# Shaping a minibinder against a Gemmatimonadota lipoprotein domain

A surface built largely from loops poses a mixed chemical problem: a binder must cover proline and aromatic rings while accommodating the charged side chains and polar backbone beside them. Here that surface belongs to an ABC-type transport auxiliary lipoprotein component domain-containing protein from Gemmatimonadota, and the binder is a helical design of 66 residues.

Target sequence: MRRWSLAFVLLAACYPTTTRPAMTPVPSADVAEWELFVPEATRALALALDADSIPVSRTEPNDGWLETPWFDARTLKPTTRRPLGDETVRLRAWIDPSQPNHSAITVEIVYRPVADPSRDGRSLERQVNAAHPVAQRVAAVMAKLVKLYGEPKVVSR

Starting binder sequence: MFEFIKFAKEFLRENGSPEERRYFDELESRFFRRLQRVLREGDEGARREAERIAEKMIRFIAEKMQ

Co-folded model of the target and the binder:
């Protein structure tokens, strides 16, 4: 046990640190499964969101991560204003291996309903409702991508 | 876990498709990347992710062996 644990630690030290935040998607996040390995699925999602003017600022294809900054839901432009209310939103996606040559894609679109400097900002974040304009826009993008790569299957985390 | 991964890679070399081998290699790489964050930063979220990945690796091999 201890010898196995030591070898395990030494082997892990040879790997680069993950660039993906260790956070869990909001429970109501949209989930899909596509017939692509993780890097290809991450790139396909990034291209489709970019083509639809979603301001993707960071993609990590080898780690299955994609994010936007906070952005104005009406203009789709990034903003540095303190996020408050559902007119300022942020999108994150987790892309994980689900089966050989398949990836599970989890997409969240969040806002902050309240400002509370005493709390961690992530703890304040809530999923926008399905009627929200950005949610509808992203749902349309996901529906197109499901036709290209998808099977009608939801993969739990 | 080191001995399991060694066994699993040998098993898949003999019994796995190219897609299955790439899938396992991807899980292995992600597992160690998360562990590296645990070692450097003490990140509990990364620890939980690593545990979930390890479970997935074990389950995949177990099902393939059946």

All structures and effects on binding here are computational predictions, not measurements. Each round mutates the parent, meaning the best binder so far.

## The second helix at the proline-rich loop

Round 1 evaluates Tyr23Phe, and the predicted effect on binding is favorable. Either ring lies against the target loop from Pro97 to Pro100, but phenylalanine gives up a hydrogen bond to the backbone of target Ser98. That bond may not repay the cost of stripping water from the hydroxyl. Phe23 is carried forward.

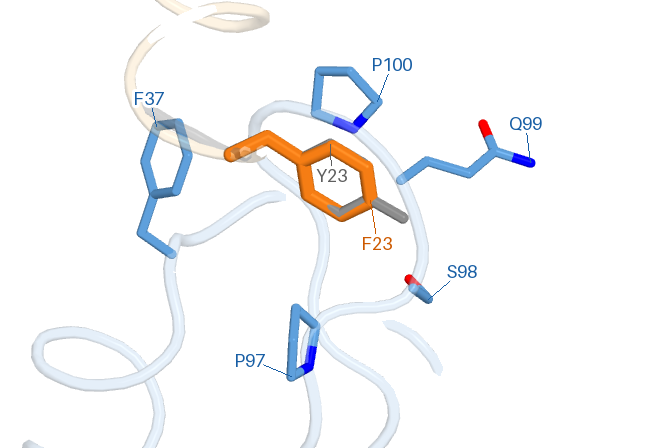
Tyr23Phe beside target Phe37 and Pro97 to Pro100, with the old side chain gray, the new one orange and target residues blue. The close-ups each come from a single predicted structure, whose polar contacts are dashed; the description keeps to bonds found in a majority of the models.

In round 2, grafting Phe23Trp onto the parent is predicted to loosen its grip greatly. Tryptophan covers the same loop and adds a hydrogen bond to the backbone of target Gln99. The contacts show no loss, though the larger ring may fit less comfortably.

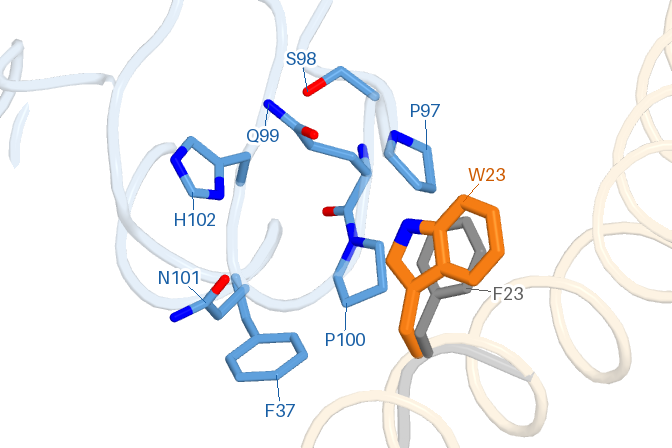
Phe23Trp with target Phe37 and Pro97 to His102.

## The first helix at the target's N-terminal segment

Once Phe2Tyr is introduced in round 3, the modelled interaction stays about the same. The ring still meets target Phe8 and Leu11, and losing touch with target Ala7 appears to cost little. The parent keeps Phe2.

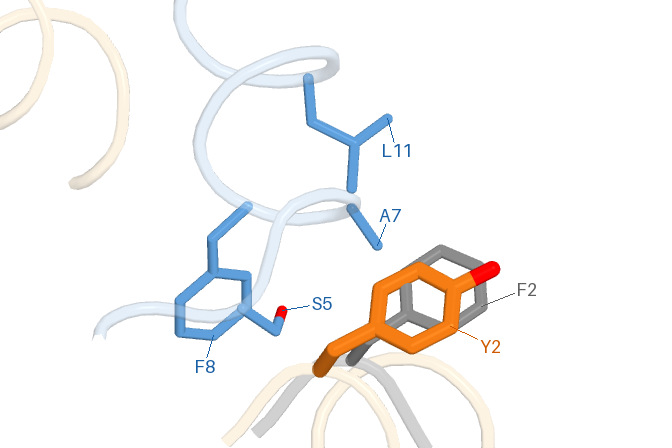
Phe2Tyr near target Ala7, Phe8 and Leu11.

## Charged positions along the second helix

In round 4, predicted binding strength for Arg22Leu is lower than for the parent. Leucine still rests on target Phe37 but cannot make arginine's salt bridge to target Glu40, a likely source of the loss.

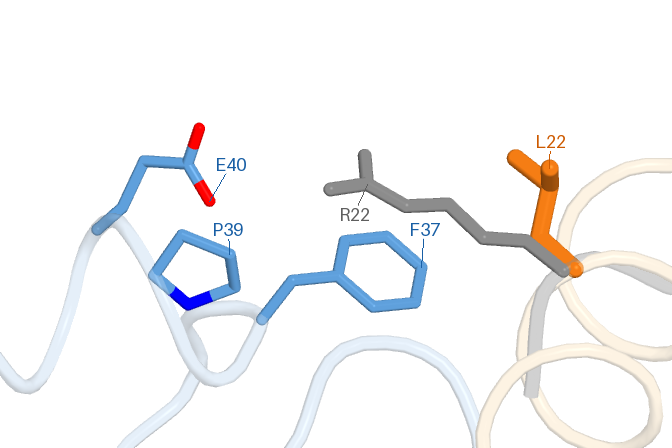
Arg22Leu beside target Phe37, Pro39 and Glu40.

Carrying Arg22Glu in round 5, the design is expected to bind more weakly than the parent. Again the contact with target Phe37 survives and the salt bridge goes, this time with a negative charge placed near target Glu40.

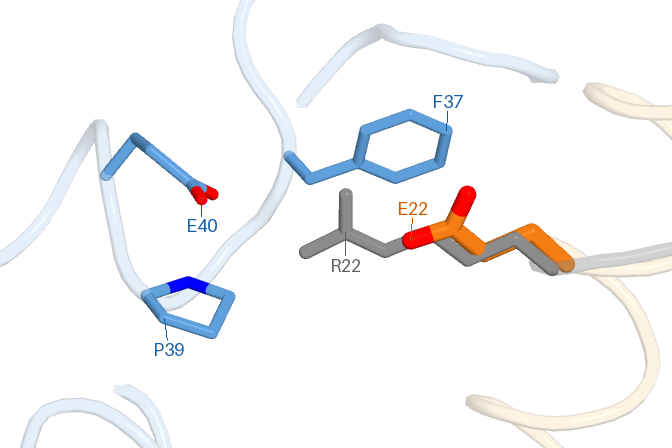
Arg22Glu beside target Phe37, Pro39 and Glu40.

Round 6 evaluates Arg34Gln, and the computed call is strongly unfavorable. The parent's arginine packs against and hydrogen-bonds to target Thr18, and pairs with target Asp63 despite the nearby positive charge of target Arg20. The variant cannot be placed reliably, perhaps because a neutral amide cannot replace that ion pair.

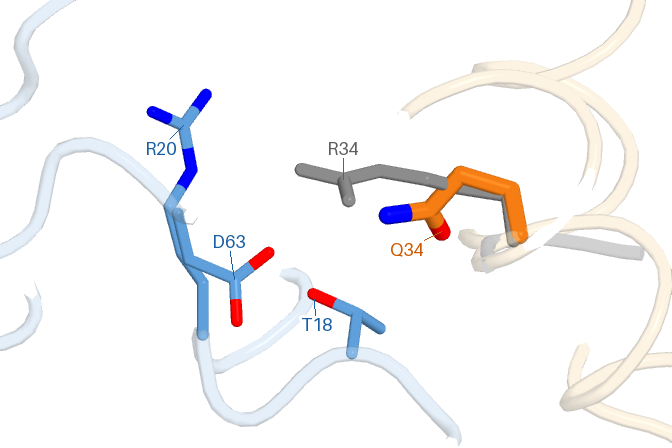
Arg34Gln laid onto the parent's pose, with target Thr18, Arg20 and Asp63.

In round 7, putting Glu26Pro into the parent sharply loosens its predicted grip. Glutamate lies against target Val38 and Pro97, whereas the variant has no dependable binding geometry. Proline lacks a backbone amide hydrogen and plausibly distorts this helix.

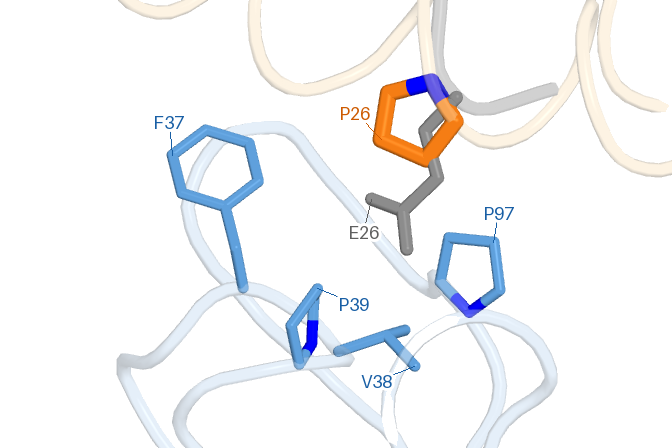
Glu26Pro laid onto the parent's pose, near target Val38 and Pro97.

Once Arg22Pro is introduced in round 8, the computed interaction weakens. Proline touches target Phe37 but, like leucine and glutamate, forfeits the bridge to target Glu40. That shared loss may explain the result without any helix distortion.

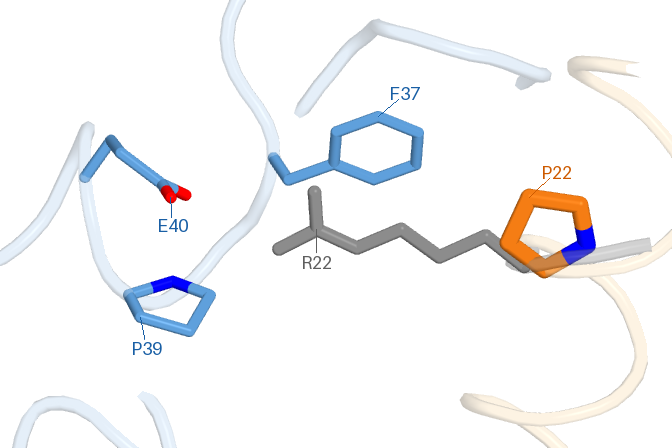
Arg22Pro beside target Phe37, Pro39 and Glu40.

## The target's hydrophobic stretch

In round 9, modelled binding strength for Phe32Met is roughly level with the parent's. Methionine keeps the ring's contacts with target Phe8, Leu11 and Tyr15, though not Ala12, suggesting that a flexible nonpolar chain can serve here. The mutation is not kept.

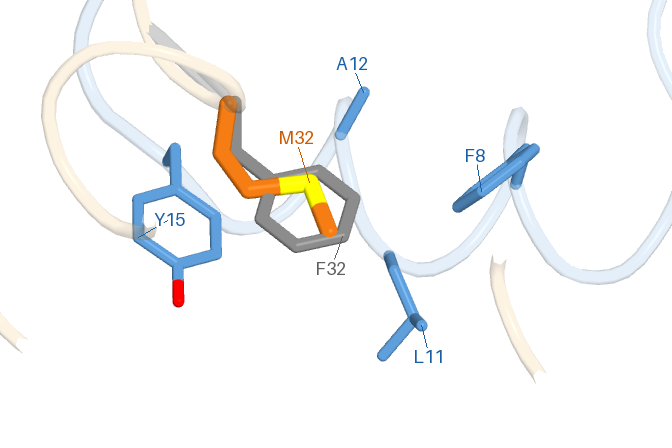
Phe32Met among target Phe8, Leu11, Ala12 and Tyr15.

Carrying Phe2Ile in round 10, the design is expected to bind much as the parent does. Isoleucine meets target Ala7, Phe8 and Leu11 just as phenylalanine does, so an aromatic ring seems unnecessary. Phe2 stays.

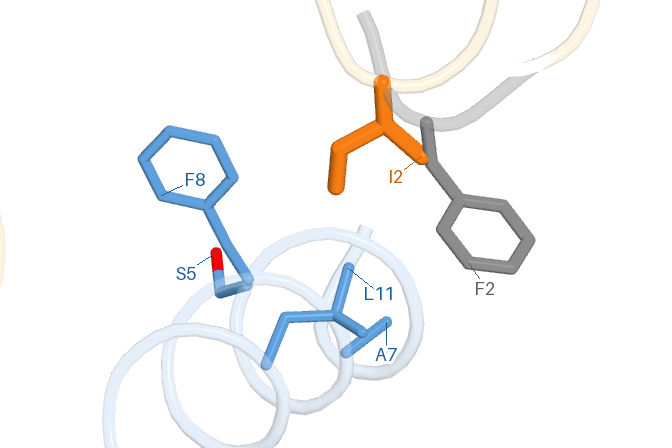
Phe2Ile near target Ala7, Phe8 and Leu11.

## The target's threonine loop

Round 11 evaluates Arg37Lys, and the prediction is favorable. Arginine rests on target Thr18 and hydrogen-bonds to the target backbone at Thr18 and Arg20. Lysine drops those bonds and lies along target Thr17 and Thr18, while binder Glu49 gains contact with target Ala22. The slimmer cation may settle against this loop more easily. Lys37 joins the parent.

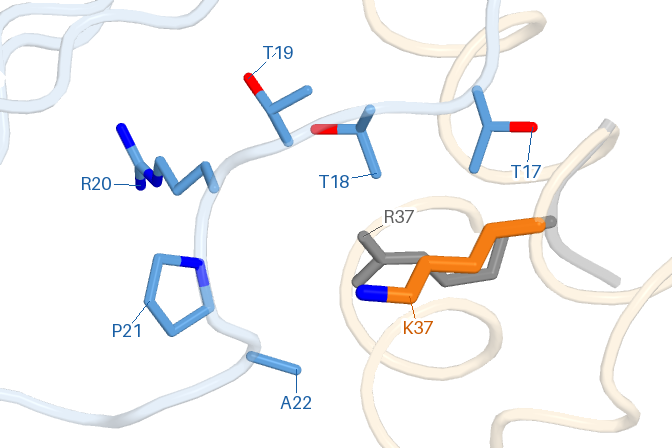
Arg37Lys along the target loop from Thr17 to Ala22.

In round 12, grafting Arg34Val onto the new parent greatly loosens its modelled grip. Valine still touches target Thr18 but loses both the hydrogen bond to it and the salt bridge to target Asp63. Binder Arg30 also stops packing against target Pro97. Together with the glutamine result, this suggests that position 34 needs reach and positive charge.

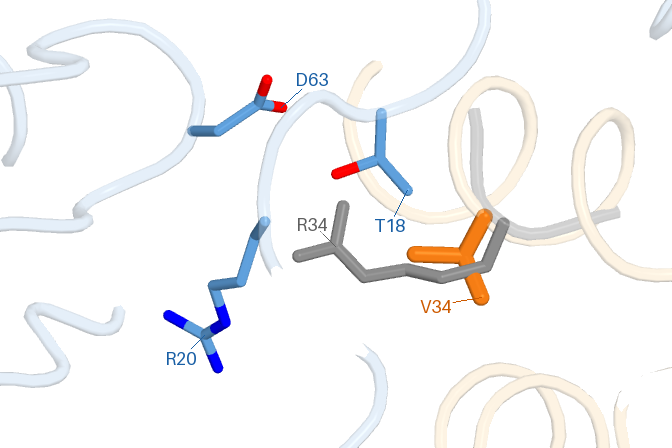
Arg34Val with target Thr18, Arg20 and Asp63.

Once Phe32Ile and Arg34Gln are introduced together in round 13, the predicted interaction weakens severely. No trustworthy pose emerges to show what becomes of the nonpolar contacts at position 32 or the polar ones at 34. Arg34Gln alone does similar damage in an earlier parent and could account for this, leaving the effect of Phe32Ile unknown.

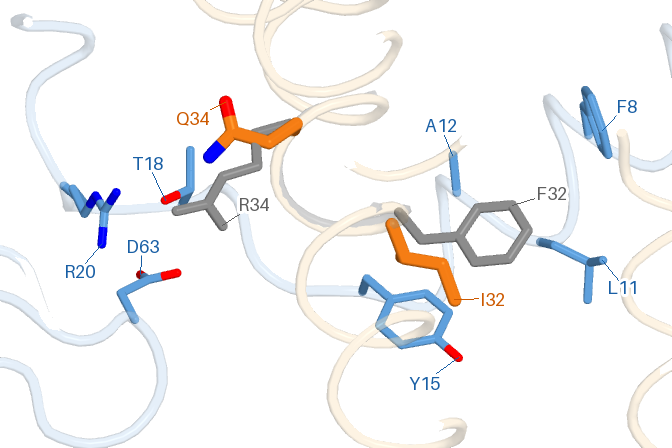
Phe32Ile and Arg34Gln laid onto the parent's pose, with target Phe8, Leu11, Tyr15, Thr18 and Asp63.

## Around target Phe37 and the neighboring loop

In round 14, computed binding strength for Glu19Asn with Leu35His is higher than for the parent. Glutamate only grazes target Phe37, Pro100 and Asn101, whereas asparagine settles against Phe37. Histidine gives up leucine's contact with target Ala12 and finds no lasting partner, and binder Arg34 loses its hydrogen bond to target Thr18. This round cannot apportion the gain, and both mutations are carried forward.

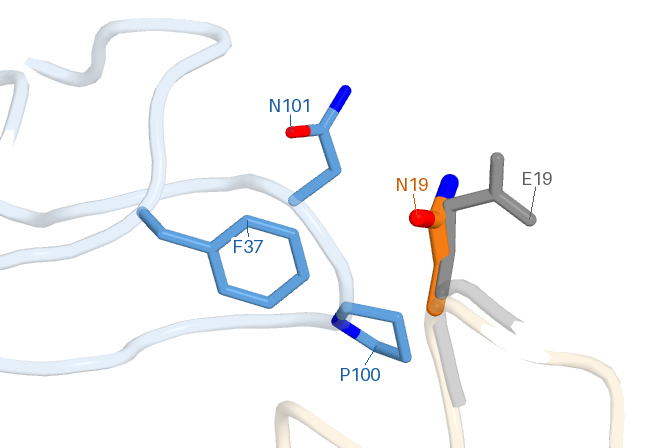
Glu19Asn near target Phe37, Pro100 and Asn101.

Carrying Glu26Gln and Glu49Ser in round 15, the design is predicted to be a weaker binder than the parent. Glutamine stays against target Val38 and adds contact with target Pro97, but loses glutamate's hydrogen bond to the Val38 backbone. On the third helix, the shorter serine no longer reaches target Ala22. Either mutation could be responsible.

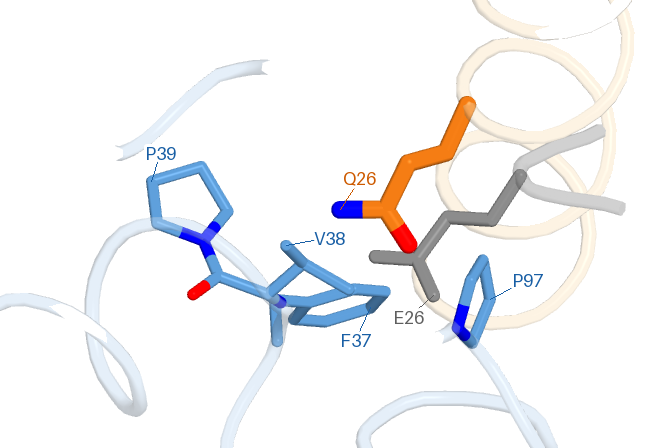
Glu26Gln with target Phe37, Val38, Pro39 and Pro97.

Round 16 evaluates Arg22Tyr, and the computed effect is unfavorable. Tyrosine keeps the contact with target Phe37, but ring against ring apparently does not make up for the missing salt bridge to target Glu40.

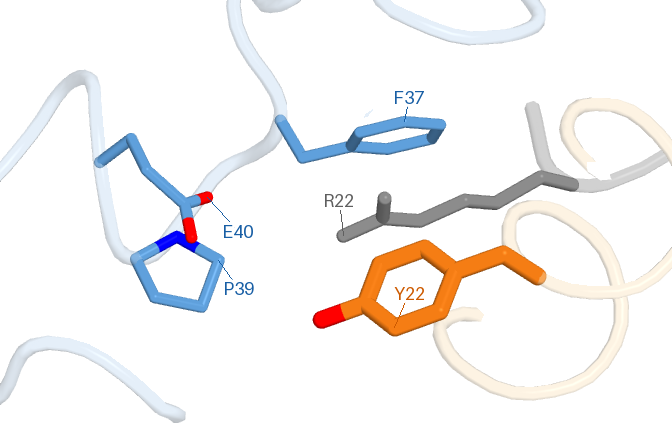
Arg22Tyr beside target Phe37, Pro39 and Glu40.

In round 17, applying the reversion Asn19Glu to the parent is predicted to loosen its grip drastically. Position 19 loses its steady contact with target Phe37, the binder shifts, and its Arg30 no longer hydrogen-bonds to the backbone of target Ile95. Asn19 therefore matters, at least alongside His35, perhaps because a neutral amide sits beside an aromatic ring more readily than a carboxylate does.

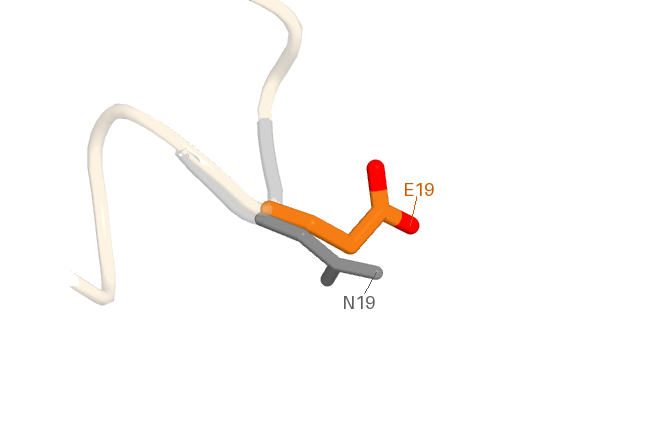
Asn19Glu, with the parent binder laid onto the variant's pose.

Once Phe23Asn is introduced in round 18, the modelled interaction becomes far weaker. The parent's ring spans target Pro97 to Pro100, and the variant finds no convincing placement. A small polar side chain probably cannot supply the nonpolar surface that these prolines favor.

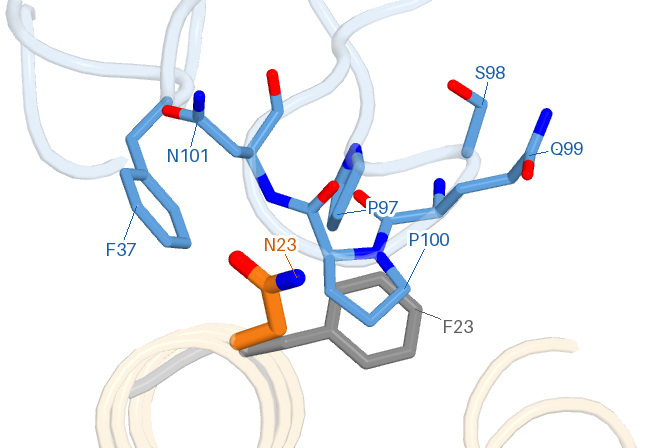
Phe23Asn laid onto the parent's pose, with target Phe37 and Pro97 to Asn101.

## The interface as a whole

The best design comes from round 14 and carries Glu19Asn, Tyr23Phe, Leu35His and Arg37Lys. Its interface is modelled with confidence, and it is predicted to bind far better than the starting binder.

Final binder sequence: MFEFIKFAKEFLRENGSPNERRFFDELESRFFRRHQKVLREGDEGARREAERIAEKMIRFIAEKMQ

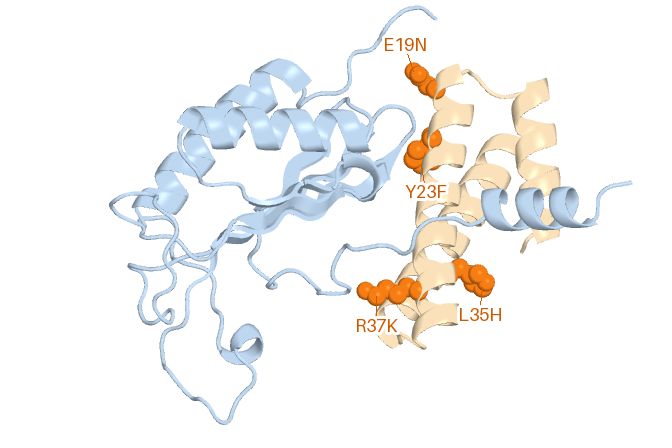
The final complex, with the target pale blue, the binder pale orange and side chains that differ from the start as orange spheres.

The predictions favor an interface carried by the binder's second helix. Against the target's proline-rich loop, position 23 does best as phenylalanine, ahead of hydrogen-bonding rings and a small amide. Arginines at 22 and 34 pair with target Glu40 and Asp63 respectively, and every replacement tried fares worse, especially at 34. Neutral Asn19 is preferred to glutamate beside target Phe37, and Lys37 to arginine along the threonine loop. Binder Arg30 bridges to target Asp96, and the third helix adds Lys56 and Phe60 at the proline-rich loop, though these three are untested.

Binder positions 2 and 32 tolerate the single, largely hydrophobic swaps tried, without gain. The predictions argue against removing either tested salt bridge, putting proline into the second helix, or choosing a side chain merely because it adds a hydrogen bond.